# Nanobody mutations against a barstar domain-containing protein

Target, a barstar (barnase inhibitor) domain-containing protein: MTGLTRWPGRYTDRHGTEEIVFETDGRELIRTTIRGVAFEGDMMDDLGALGGEPPELPFSFFDGGLCSCLLEWEVPLPVDVAGDGVRPGVLHCALRMGDPAGPGRGPDAQTLSAALRLDGHEYHVVDGPGDLEHALHALQRELPRAARLRACVACAWSDYHPAGSPMMAGLACFRDAKDLYRRVDGKHGPHGIFAVWHAQTELVQETWLCEEFEHRTSDHGYRGPFPYRGSL

Starting nanobody, numbered sequentially along the chain: EVQLQASGGGLVQPGGSLRLSCAASGITSKYTVISWYRQAPGKQREVVATISRKDNTYYQDSVEGRFTISRDMAKNTVYLQMNSLKPEDTAVYFCNALDLRNPTLDYWGQGTQVTVSS

Predicted complex (target, then binder):
């Protein structure tokens, strides 16, 4: 079965709020319908209207992507709890995108809030940087020490390109090149992430998960540990 | 067909400035990053700066604070503004387009010479 995953979501702009559904393949496809208009993109901050920008509908765009809005969605996010096994969590994400900042300039703000519901508790990251990498690192720090997120962002075999860390889905999985990837010790040189980028299996969303997941427990790679050491 | 055309090199005194341009056409993938690399005589080619389609940037430590990579989307051109140039910056500079999702799609422009000498 290769069907798309569905995420309950919500769209809000100056004209109101609408309950919507996002469809995704966990990789580079996000789809939704807002006010009868179909949107598609590879991440939440890059949704374009299929068939072009509709001139009669009140949407804001920059470079073909939806802006001047709040996008919310909910994603299953399992958590390993020491002594308790894998617990089902639900991550609520809220991406606020501002207005175009002027001719040829993108939205003047982009912030991401996240809340994890786990075992009757909520853990929050409010108004962080507008990308999943930083939001999920901050969220992991808010969890009890016994609880570890179970997703590709926390995986031993995934990493970012230094310039390729978009809002979401810029995370490369190296599951078919583990020996090569574990030798990565930074950005440059024969053991740098630039040199081994070609060995990736695929790009994945940070909240995705596969059967080969292993918790990231060392400082290898370009990005280092999950969560980051020290203050963000 | 992807085509990359680098220009803007030249001879400049230490402390001077140059702006390199990389005109890029035929790029259809939103996962493509544009990088400037440089190669000094007898040395391996090294990455200098990279910019993504969403304007995320990376700089090599030795140039950070002195070089700025930027993009003009209307002209499909990526720039490298090089300030406070040093003799160590002398090299042939190349622009490169790499598809982060399919990295076998790796394209190189012809180089442009930058020479920093008194």

The site consisted mostly of target loops. It included acidic residues (E28, D42, D45, D46, D63), the H161–S165 loop, and K187 and H188 near the helical F194, W197 and H198. Structures and outcomes were all computed, and nothing was measured in a lab.

Each step mutated the template, meaning the best design so far. Residues below belong to the nanobody unless marked as the target's.

## CDR2 and CDR3 around the target's H161–S165 loop

Step 1 made Y58N and L100F, and relative to the template the variant was predicted to bind worse. In CDR2, Y58 had rested against target P162, K187, H188 and F194, hydrogen bonding to the histidine. In CDR3, L100 had lain against target H161 and W197. The variant could not be placed reliably, so its contacts were unknown.

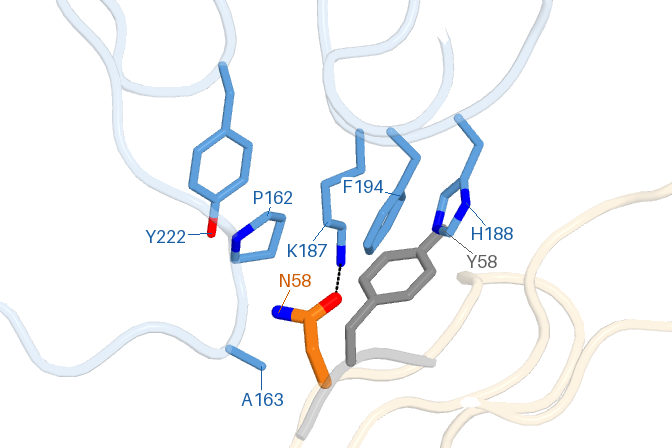
Y58N with target P162, K187, H188 and F194, showing the old side chain in gray, the new in orange and target residues in blue. The close-ups each come from a single predicted structure, whose polar contacts are dashed; the text goes by what most predictions agree on, which may be fewer bonds.

With T50L and L98M in step 2, the modelled interaction was essentially undisturbed. L50 kept threonine's contact with target A163 and added F194. M98 settled against target H161 and W197, where leucine had only grazed the tryptophan. The extra nonpolar contact brought no clear benefit, and the template stayed.

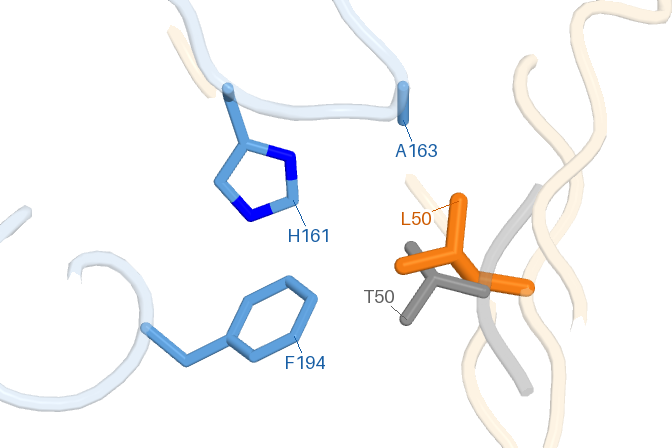
T50L with target H161, A163 and F194.

Introduced in step 3, I51D and K54G produced a large loss in predicted binding. I51 had made no lasting target contact and K54 had only brushed target D45 and D46, so the contacts did not explain it. No dependable pose emerged. Replacing a hydrophobic residue with a charge, or adding a flexible glycine, may have unsettled CDR2.

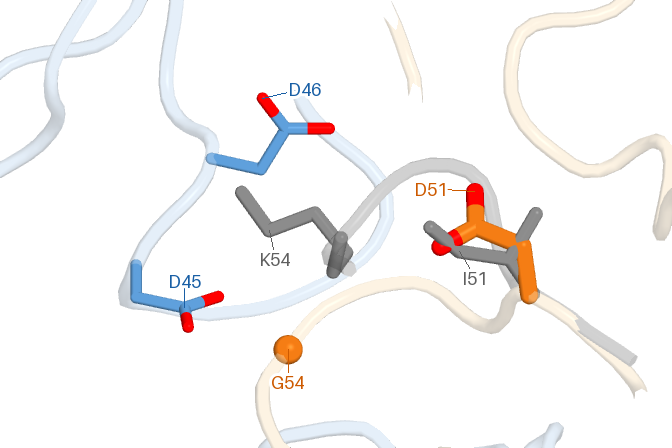
K54G and I51D overlaid on the earlier pose, with target D45 and D46.

Step 4 paired K54H with L100F, and the variant was expected to bind far worse than the template. Besides its side-chain contacts, L100 had hydrogen bonded through its backbone to target W197 and Q200. A bulky ring might have disrupted that fit, but the new pose was uncertain and L100F was never tried alone.

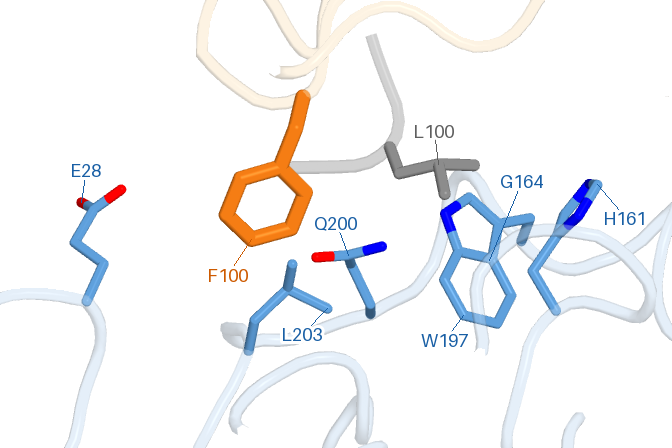
L100F overlaid on the earlier pose, with target H161, W197 and Q200.

## The three CDRs, from target D42 to the helical residues

Due to Y31R, V33G, T57S and Y58I in step 5, the predicted interaction was severely undermined. In CDR1, Y31 had hydrogen bonded to target D42, as Y58 had to target H188, while V33 and T57 made only glancing contact. Both aromatic rings were removed together, and without a trustworthy pose no single mutation could be blamed.

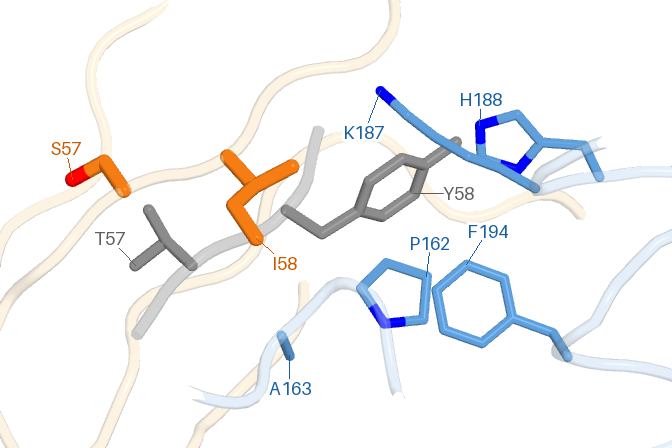
Y58I and T57S with target P162, A163, H188 and F194.

In step 6, R101L and P103F brought a large loss in computed binding. R101 had formed a salt bridge with target E28, and P103 had sat against target H198 and Q200. The complex was not modelled convincingly, but losing the charge or proline's restraint on CDR3 could have mattered.

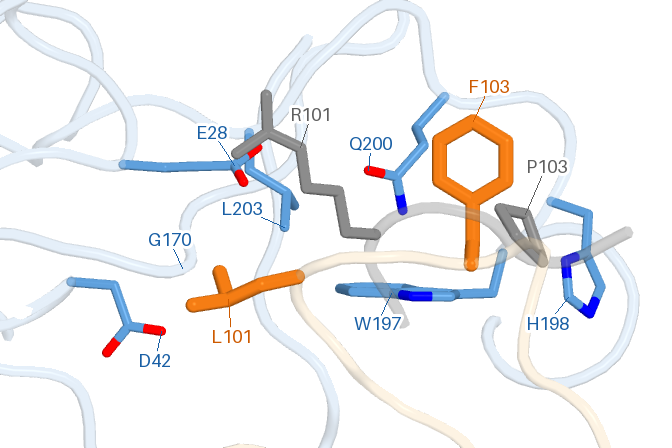
R101L and P103F with target E28, H198, Q200 and L203.

Step 7 made Y58H and P103N, and relative to the template the variant was predicted to bind worse. Its placement was unclear. Histidine offered less surface than tyrosine to target P162 and F194, and asparagine lacked the ring that had met target H198, either of which might have loosened the fit.

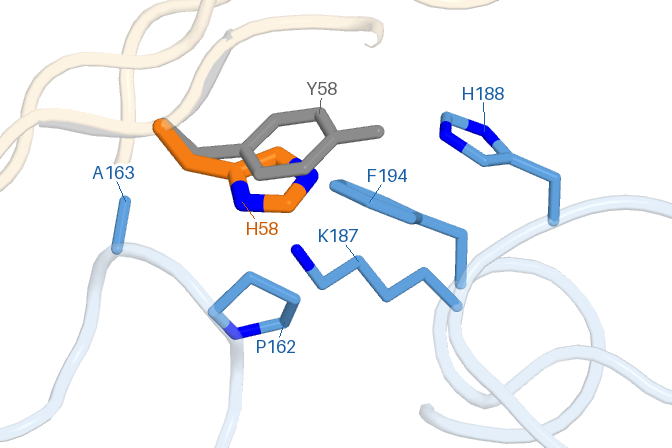
Y58H overlaid on the earlier pose, with target P162, H188 and F194.

With V33K, I51V, S52E and N56L in step 8, the modelled interaction was undermined. N56 had touched target A163 and hydrogen bonded to the backbone of target S165, which a leucine side chain cannot do. New charges near target H161 and A163 may also have been unwelcome, though no reliable structure showed this.

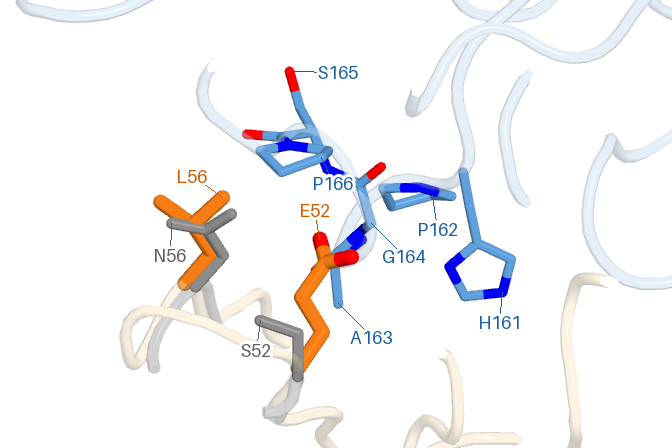
N56L and S52E overlaid on the earlier pose, with target H161–P166.

Introduced in step 9, V33L, N56G, Y58P and R101W produced a large loss in predicted binding. They removed the side chains that had bonded to target S165, H188 and E28, and proline may have distorted the strand at position 58. The new contacts could not be established.

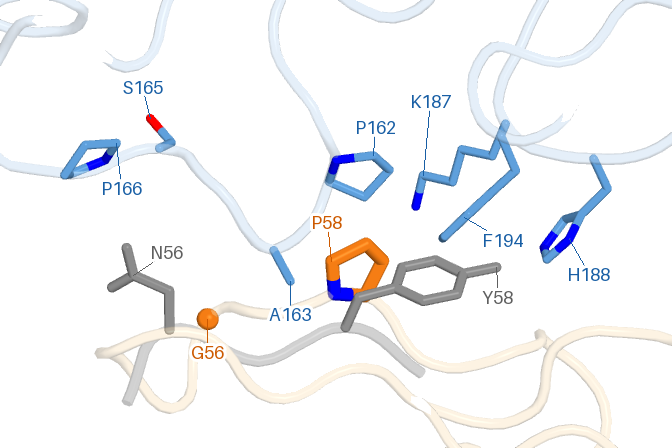
Y58P and N56G overlaid on the earlier pose, with target P162, S165, H188 and F194.

## CDR2 beside target P162, K187 and F194

Step 10 combined V33L, Y58R, L100F and R101K, and the variant was expected to bind worse than the template. Arginine put a positive charge where tyrosine had touched target K187, making repulsion plausible. The pose was unresolved, however, and the CDR3 mutations could equally have been responsible.

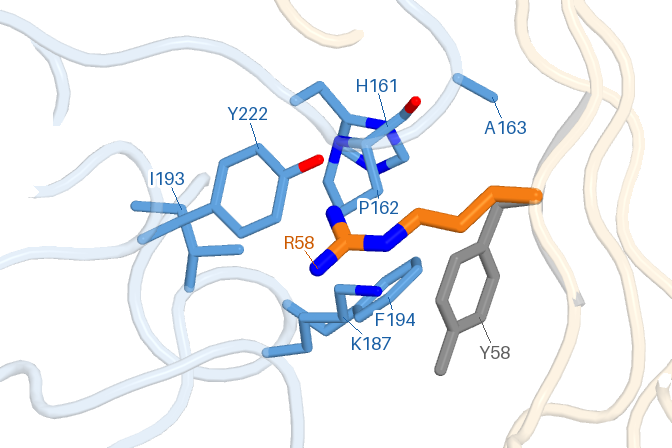
Y58R overlaid on the earlier pose, with target P162, K187 and F194.

Due to N56F, T57A, Y58S and L100I in step 11, the computed interaction was weakened. Serine was probably too short to cover tyrosine's target patch, and isoleucine changed the branching beside target H161 and W197. The model gave no firm placement to test either idea.

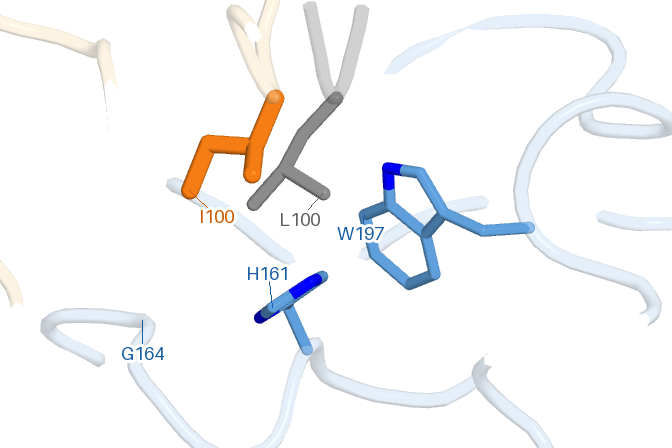
L100I with target H161, G164 and W197.

Introduced in step 12, R53L and Y58L produced a gain in predicted binding, and the variant became the template. Neither residue at position 53 held a steady target contact. L58 kept target P162 and F194 and added A163, giving up K187 and H188. Elsewhere, T50 left target A163 and L100 lost its backbone bond to target Q200. Leucine may have suited the nonpolar part of this patch, though the contacts explained the gain poorly.

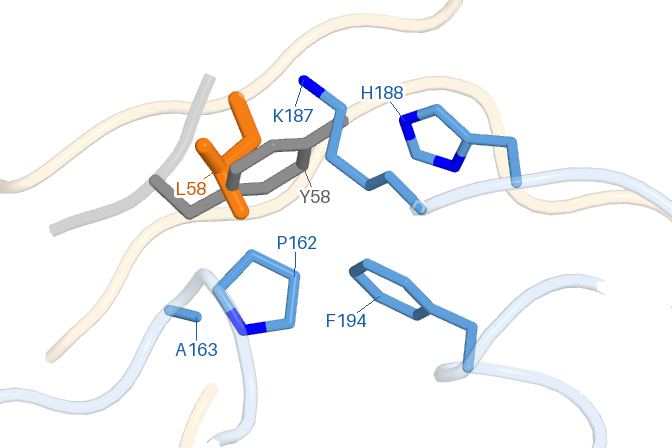
Y58L with target P162, A163, K187, H188 and F194.

## CDR1 and CDR2 along the target's acidic loops

Step 13 made K30T, Y31N, T50S and L58I, and relative to the new template the variant was predicted to bind worse. The salt bridge from K30 to target D46 gave way to hydrogen bonds with target D42 and D46. N31 bonded to target D42 but lost tyrosine's contact with target M43. S50 scarcely reached target F194, while I58 added target K187. The new contacts apparently did not repay the lost charge and bulk.

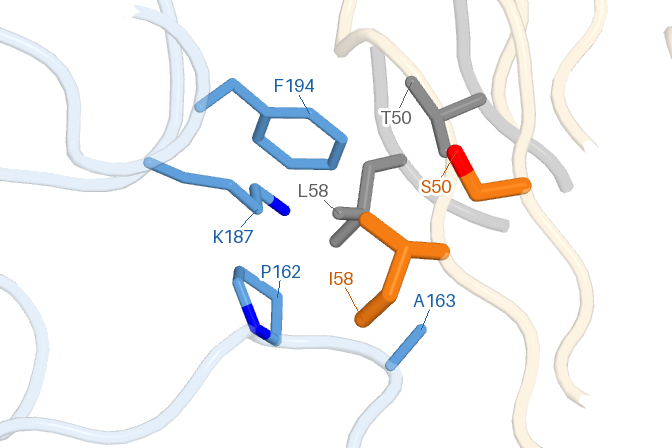
L58I and T50S with target P162, A163, K187 and F194.

With Y31K and L98M in step 14, the modelled interaction was undermined. Where tyrosine had leaned on target D42 and M43, K31 formed salt bridges with target E28 and D42 and bonded to the backbone of target A169. M98 closed on target W197, but L58 lost target F194. That loss, or the cost of stripping water from lysine, may have outweighed the additions.

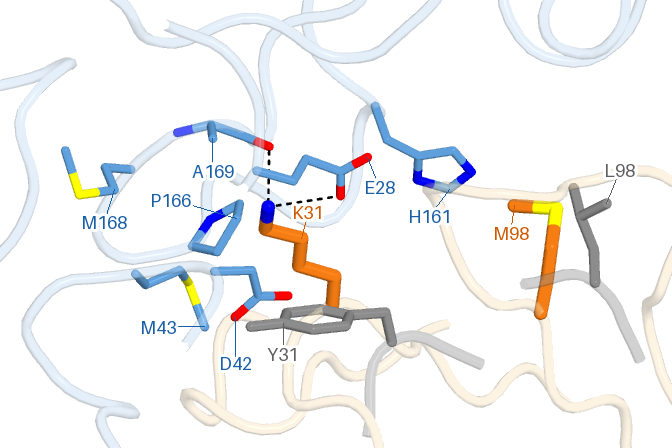
Y31K and L98M with target E28, D42, M43, H161 and A169.

In step 15, S29K, L53R, N56I and L58D yielded a gain in computed binding and were all carried forward. The restored R53 now formed a salt bridge with target D63, and I56 met target A163 and S165, which N56 had ceased to hold. D58 retained target P162 and F194, paired with K187 and hydrogen bonded to H188. K29, like serine, made no lasting contact. Better charge matching probably helped, though no mutation was isolated.

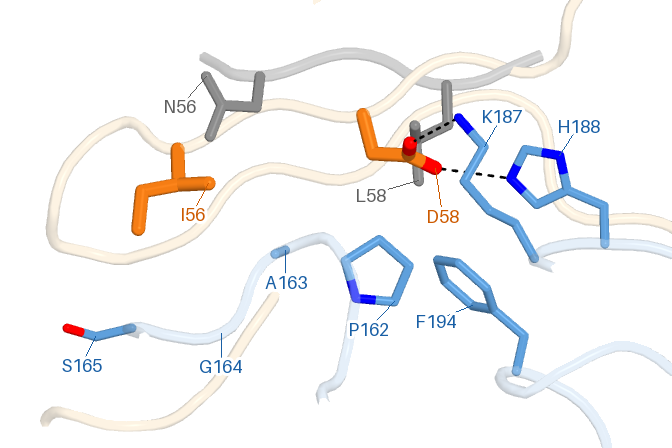
L58D and N56I with target A163, S165, K187, H188 and F194.

Step 16 made Y31R and S52N, and the variant was predicted to bind better than the template, which it replaced. Y31 had by then only skimmed target D42. R31 formed a salt bridge with it, lay against target M43 and bonded to the backbones of target D42 and A169. N52 turned serine's faint contact with target A163 into a hydrogen bond to its backbone. K54 and framework M73 also engaged target D45 and F62, respectively. Y31R had been part of the large loss in step 5, so the surrounding sequence probably mattered.

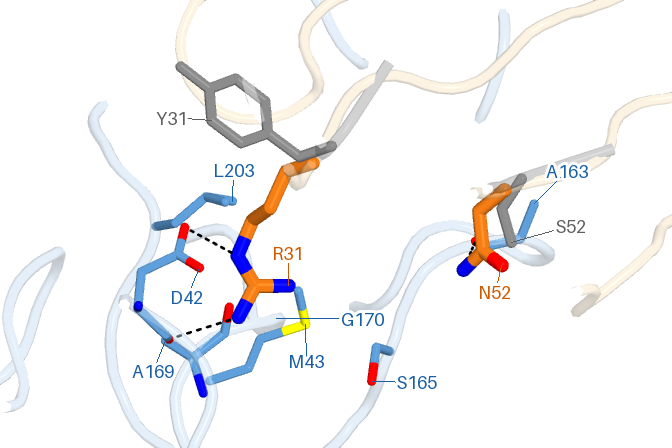
Y31R and S52N with target D42, M43, A163 and A169.

## The whole interface

The best design came from step 16 and was predicted to bind far better than the start, with a confidently modelled interface. It carried S29K, Y31R, S52N, N56I and Y58D.

Final nanobody: EVQLQASGGGLVQPGGSLRLSCAASGITKKRTVISWYRQAPGKQREVVATINRKDITDYQDSVEGRFTISRDMAKNTVYLQMNSLKPEDTAVYFCNALDLRNPTLDYWGQGTQVTVSS

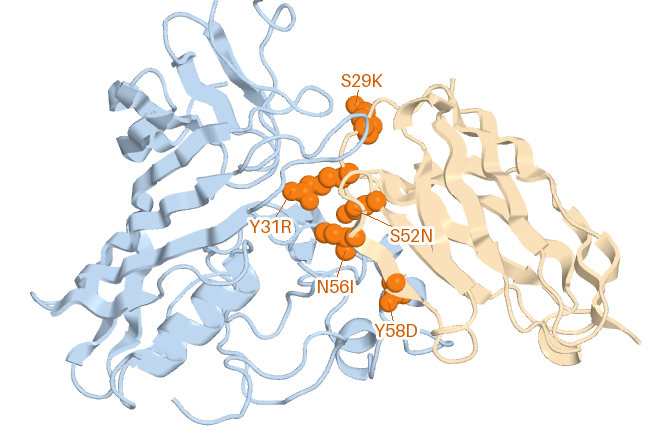
The final complex, with the target pale blue, the nanobody pale orange and side chains that differ from the start as orange spheres.

The predictions favored long, positive side chains at positions 30, 31, 53 and 101, facing the target's acidic loops, and aspartate at 58 beside target K187 and H188. Along target A163–S165, they favored a hydrogen-bonding asparagine at 52 and a nonpolar isoleucine at 56. Compact side chains covered the target's helical residues: V47 and T50 at target F194, and L100 and P103 around target W197.

Because mutations came in groups, the cautions remained tentative. The predictions disfavored every combination that replaced L100, R101 or P103, put glycine or proline into CDR2, or removed lysine at 30 or 54. They also argued against choosing a design merely because it added contacts.